Our target is an Sm domain-containing protein from the Asgard group, with this sequence: MSDVAAMRAFNRELAAVVGATVEVVINTGKTYAGTLKGIDQNTLSIVLSDVVADGEISIPKIFIYGSSIISFSVAEREISLEGLAKELEKTFPPGGVQFYPDTGIILVMNKIRISKDGIEGSGPLYERVAVIADDWLKEHGLA

The minibinder we start from is this: NPKSNMSERTRRNWAIFRLNILLRELRRIKRILEFRGNGPEVKEMIRIIDEAIREVRRMIRELKQ

Predicted starting complex, target first:
Amino acid sequence: MSDVAAMRAFNRELAAVVGATVEVVINTGKTYAGTLKGIDQNTLSIVLSDVVADGEISIPKIFIYGSSIISFSVAEREISLEGLAKELEKTFPPGGVQFYPDTGIILVMNKIRISKDGIEGSGPLYERVAVIADDWLKEHGLA
Amino acid sequence: NPKSNMSERTRRNWAIFRLNILLRELRRIKRILEFRGNGPEVKEMIRIIDEAIREVRRMIRELKQ
């Protein structure tokens, strides 16, 4: 296996853990627990939110340089509809599916709105979107 | 909106989805509490979270019948 292929596999694993709750151990032995919001894949620096440091200290957000990290462990990911948006893009024309990361909402053909509360809309477009979404939820163990 | 409520299957699946969101959030909170240590107050909060997790799992099972 080439070094490039191994690096791609590692980076895929890193990208997949964004949104999860992690515990980070740094080179001083300090620990930080929080939600992983991002990774700089070149330096392996990370940003955590809603952070608890060494038990009691609450930090809204911390950036930790990769050179200081010994390890981190992954627990739970936040559920996101981004994967459903990508699945819908297979069916609808380019630009027909819009995903809004800040709210987690999908808009399909500017008519069908998908959120964590469900699917809003009606008619044949709604029915087609609902079938795709139902199948996606079941495939991913979410229904 | 009657048409947005068409399929009982769809409503059930999205109810399960919302419960899975809640389940994931409860597990996340539990993990954060575990990072705080083992004091009696933290242990009691974890016990309460575990009870909530069991209840949500039961609700999901009932909806899947």

The site runs from target strands carrying T21, E23 and A75, across the loop R77 to I79, to a hydrophobic patch around I114 and L137, bordered by D134, K138 and the C-terminal L142 and A143. The binder lays its first helix along this surface, with W14 and F17 in the patch. Every structure and binding effect here comes from computation rather than experiment. Each round modifies the best design so far, which we call the template.

We begin with F17I/R31T, which is predicted to be severely damaging. The binder's F17 lay among target I79, L81, K116, L137 and L142, and R31 rested on the target's A75. The variant cannot be placed reliably, so we have no new contacts to read. Isoleucine probably fills less of the patch than the ring does, though both substitutions could contribute.

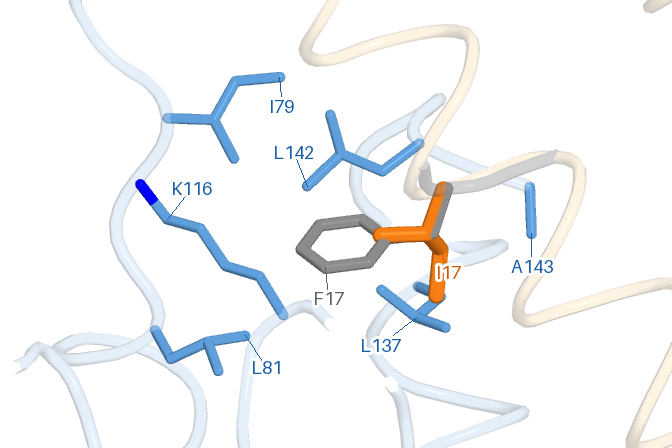
F17I is overlaid on the earlier pose near target I79, L81, L137 and L142, with the old side chain gray, the new one orange and target residues blue. In every panel, a dashed line is a polar contact in that particular model; the text counts only contacts that most of the models share.

With I21M/R27I, the modelled interface deteriorates. Binder I21 touched target I79 and K116, while R27 lay against the acidic E76. Again the pose is uncertain, so we can only suppose that flexible methionine fits less well, or that the positive charge is missed.

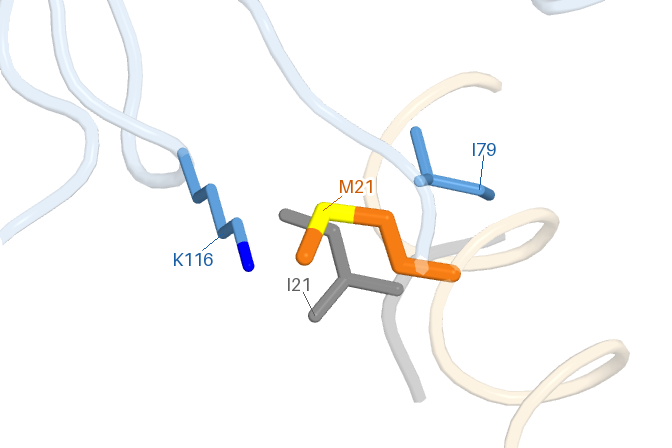
I21M is shown with target I79 and K116.

S4Q/N13W is predicted to do great damage. The binder's S4 had no lasting partner, and N13 sat against target A143. Tryptophan may be too bulky there, but without a dependable pose that is conjecture.

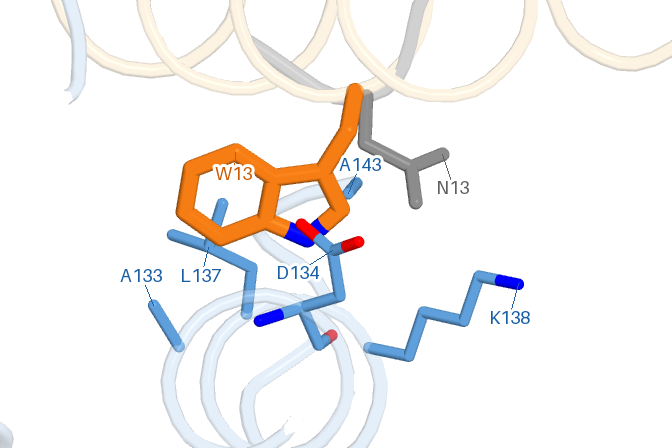
N13W is overlaid on the earlier pose beside target D134, L137, K138 and A143.

Next comes R24Q/R31W, and the modelled interface improves greatly. Binder R24 touched target I79 and hydrogen-bonded to the backbone of R77. Q24 bonds to the backbones of both and also lies against E76 and E78, plausibly because an amide can both donate and accept hydrogen bonds. W31 spreads its ring over target T21, E23 and A75, where arginine reached only A75. Binder R27 gains a salt bridge to E76, while R9 loses its bridge to D134. The two substitutions share the credit, and this becomes our template.

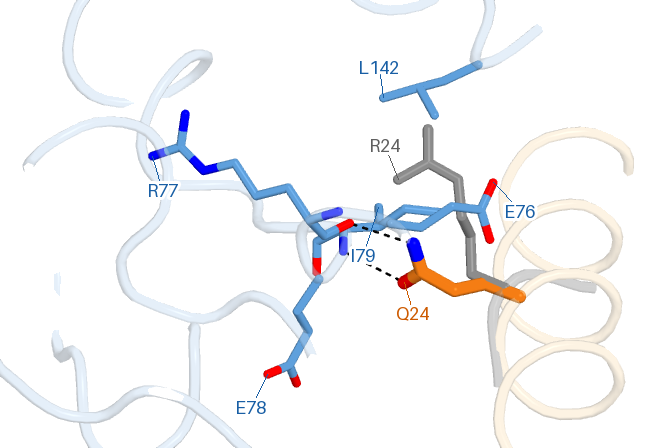
R24Q appears beside the target stretch from E76 to I79.

N20R/R27K is predicted to be damaging. Binder N20 hydrogen-bonded to the backbone of target L142, and the longer arginine bonds to that of G141 instead. K27 keeps the bridge to E76, although Q24 no longer rests against that residue. The short amide may suit the target's tail better, but the lysine could also be responsible.

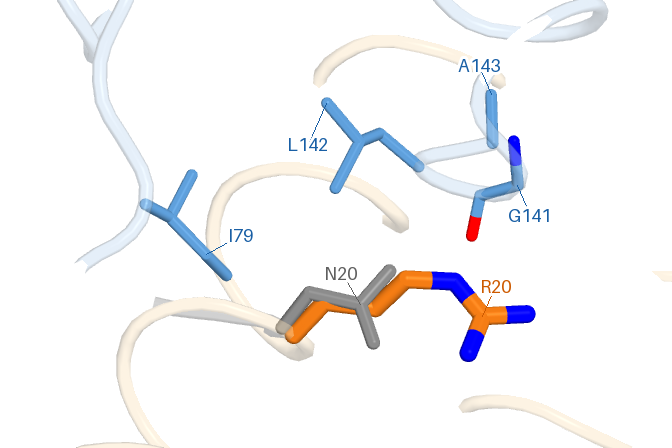
N20R is drawn with target G141, L142 and A143.

Under Q24E/R28K, the modelled interface deteriorates sharply. The binder's E24 retains only contact with target I79, giving up the backbone hydrogen bonds. Glutamate lacks the amide's donor and brings negative charge to an already acidic loop, which is the likely problem. K28 leans on target T21, which R28 only brushed.

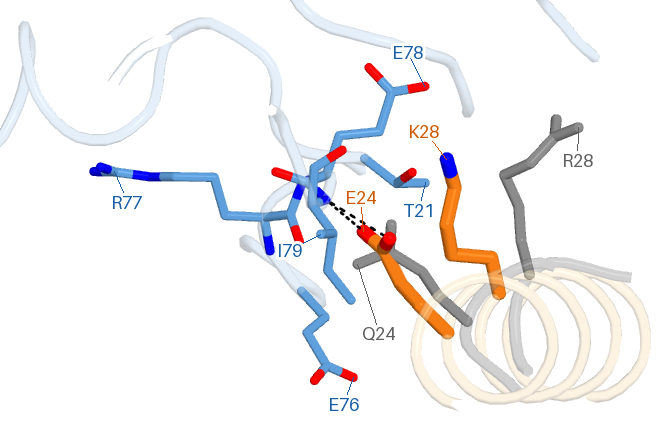
Q24E and R28K are shown with target T21 and E76 to I79.

E8P/I21L is predicted to be advantageous. Neither residue at binder position 8 holds a steady contact, and L21 meets target I79 and K116 just as isoleucine did. Elsewhere, binder M6 settles against G118 and R9 recovers its bridge to D134. Leucine generally favors helices, and proline may steady the start of this one, but the contacts do not tell us which matters. We carry both forward.

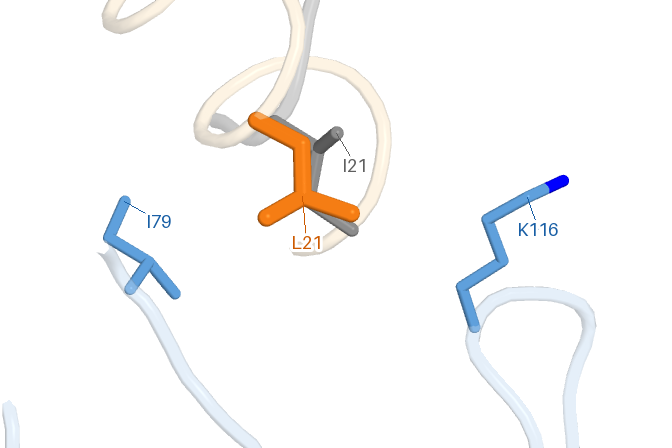
I21L is seen with target I79 and K116.

For N13G/R36L, the prediction is a damaging change. Without a side chain, binder G13 only grazes target L137, L142 and A143, and glycine tends to loosen a helix. L36 touches target V52 and G55 but cannot make arginine's hydrogen bond to the G55 backbone. Either loss could explain the result.

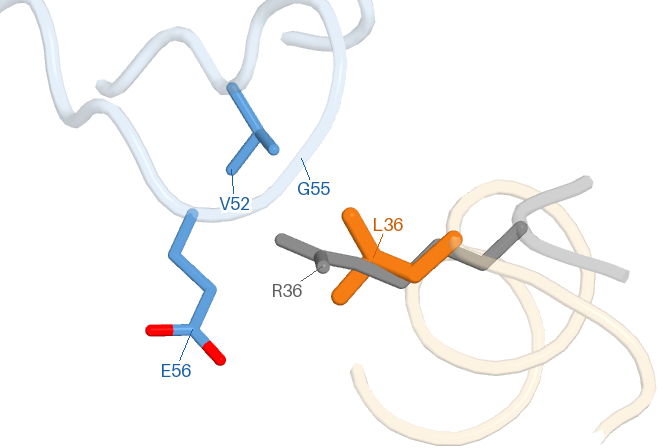
R36L is drawn near target V52, G55 and E56.

The pair P2V/L21F makes the modelled interface deteriorate badly. Binder V2 merely skims target E120, where proline had no steady partner. F21 still touches I79 but loses K116, suggesting that a rigid ring fits this spot less well than leucine.

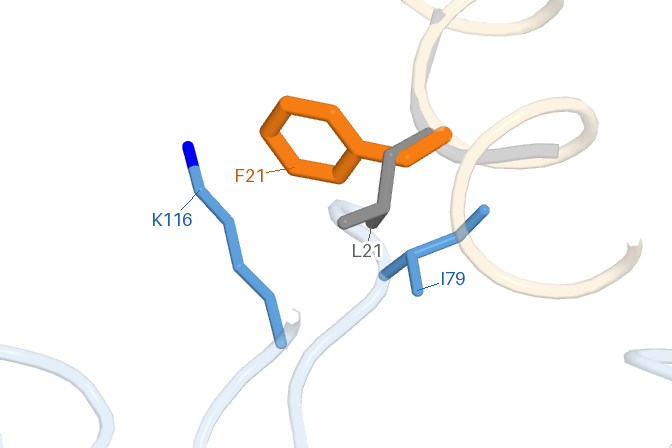
L21F is shown beside target I79 and K116.

Q24F/I32V is predicted to be damaging. The binder's F24 covers the target from E76 to I79, but it cannot reproduce glutamine's hydrogen bonds, which by now include one to E76. V32 makes firmer contact with target V52, while binder R36 lets go of G55. Covering the loop seems a poor replacement for bonding to it.

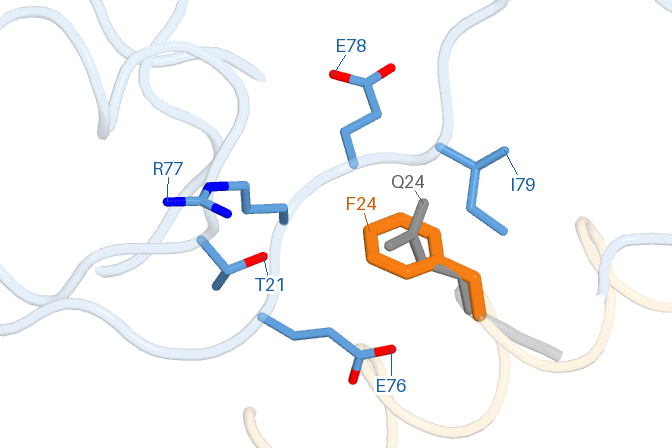
Q24F appears with target T21 and E76 to I79.

When we make I16R/R18A, the modelled interface deteriorates. Binder R16 lies against target A143, as isoleucine did. A18, however, gives up both arginine's contact with target K116 and its salt bridge to D117, making it the likelier cause.

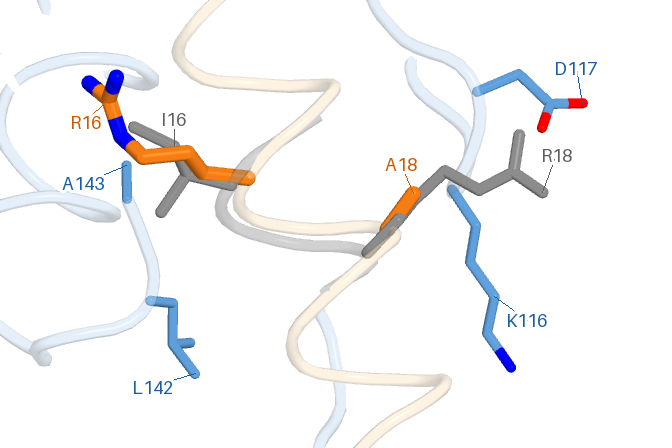
I16R and R18A are drawn with target K116, D117, L142 and A143.

Heavy damage is predicted for P2S/R28Y. Binder S2 only brushes target E120, while Y28 rests on A75 in place of arginine's partner, T21. Q24 also stops lying against E76, and R36 loses its bond to G55. The ring may disturb its neighbors, though these modest shifts hardly account for so large an effect.

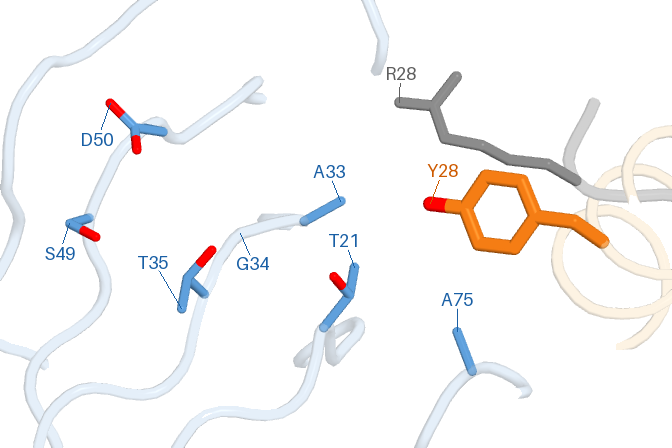
R28Y is shown among target T21, T35, D50 and A75.

With N20L/R27K, our modelled interface deteriorates. Binder L20 still touches target L142 but cannot hydrogen-bond to its backbone, and K27 slips out of the salt bridge with E76. F17 loses its backbone bond to L142, and Q24 its bond to E76. Both replacements of N20 have come with R27K, so we cannot separate the two positions.

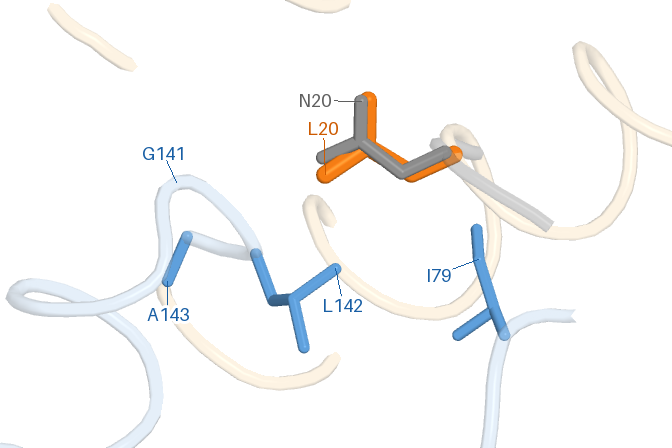
N20L is seen beside target G141, L142 and A143.

R9Y/N13I is predicted to be advantageous. Binder R9 bridged to target D134 but sat close to the like-charged K138, whereas Y9 hydrogen-bonds to that lysine. I13 extends asparagine's contact with A143 to D134, L137 and K138, and W14 gains a hydrogen bond to D134. Relieved repulsion and a better-filled patch plausibly outweigh the losses, which include W14's contact with L81 and F17's backbone bond to L142. This is our new template.

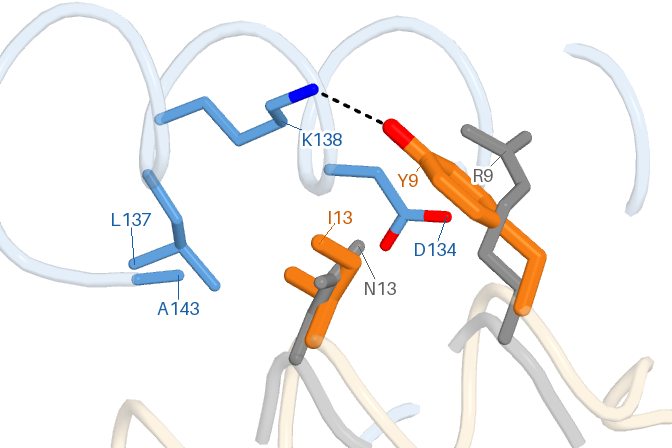
N13I and R9Y are shown with target D134, L137, K138 and A143.

Y9H/I16L comes out as damaging in the prediction. The shorter H9 of the binder only grazes target D134 and K138, losing tyrosine's hydrogen bond. L16 keeps the contact with A143 and F17 regains its backbone bond, so suspicion falls mainly on histidine.

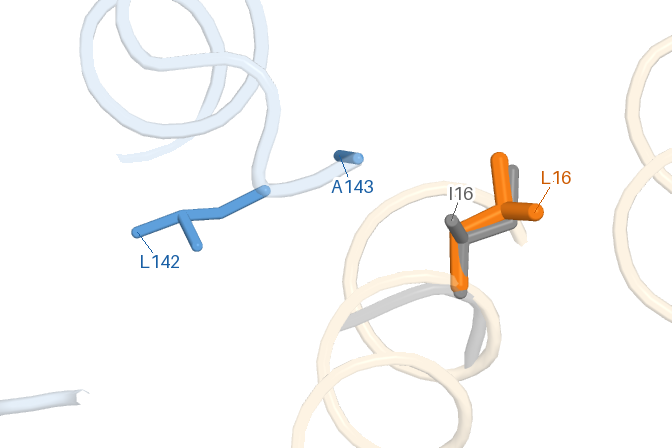
I16L is drawn beside target L142 and A143.

After T10S/L21E, the modelled interface deteriorates steeply. Binder S10 keeps the hydrogen bond to target D134 but loses threonine's snug contact there. E21 forms a salt bridge with K116 yet abandons I79. The new charge pair apparently cannot repay the lost nonpolar contact.

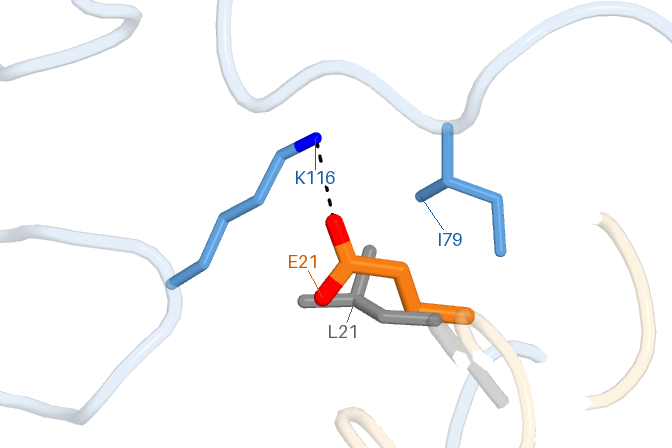
L21E is shown with target I79 and K116.

Q24E/K64R is predicted to be damaging. This time the binder's E24 does bond to the target backbone, at E78 and I79, but it trades glutamine's bonds to E76 and R77 for a like charge near E76. On the binder's second helix, R64 bonds to the backbone of A143, which lysine only brushed. Repulsion at position 24 would fit both glutamate rounds.

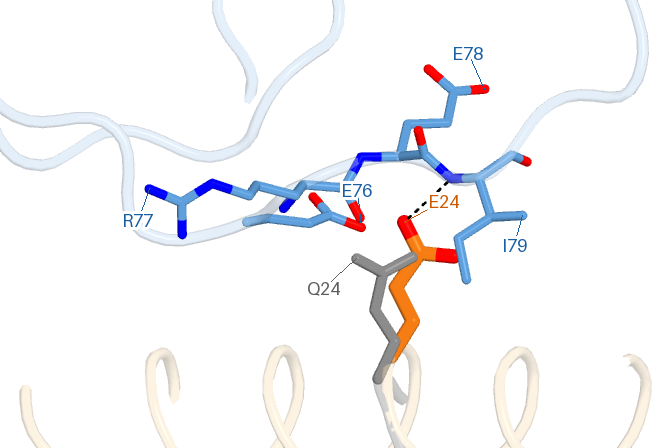
Q24E appears beside target E76, R77, E78 and I79.

The best design therefore carries E8P/R9Y/N13I/I21L/R24Q/R31W. It is predicted to bind far better than the start, with a confidently modelled interface, and its sequence is: NPKSNMSPYTRRIWAIFRLNLLLQELRRIKWILEFRGNGPEVKEMIRIIDEAIREVRRMIRELKQ

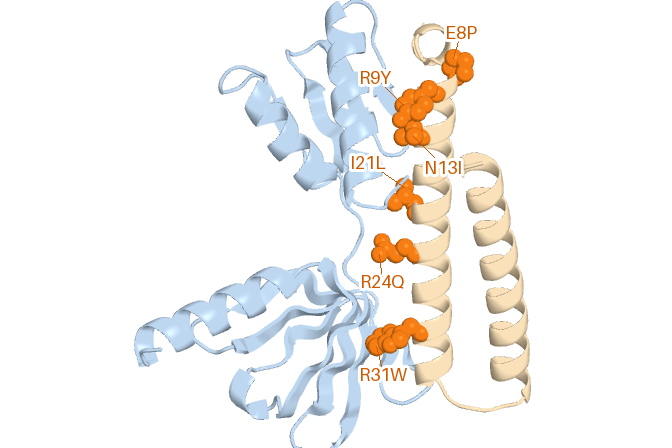
The final complex has the target in pale blue, the binder in pale orange and the side chains that differ from the start as orange spheres.

So what does this target want? Remembering that substitutions always came in pairs, the predictions favor a hydrophobic core on the binder's first helix: aromatic W14 and F17 in the patch around target L137, with medium-sized aliphatic residues at 13 and 21. They favor glutamine at 24 to hydrogen-bond with the target's E76 to I79 stretch, and a broad ring at 31 over its strands, next to binder F35, which was never varied.

Around that core, the favored binder has Y9 bonding to target K138, T10 to D134 and N20 to the L142 backbone, while R18 and R27 pair with the acidic D117 and E76. The predictions discourage glycine or tryptophan at 13, a smaller side chain at 17, a ring or an acid at 21 or 24, and tyrosine at 28.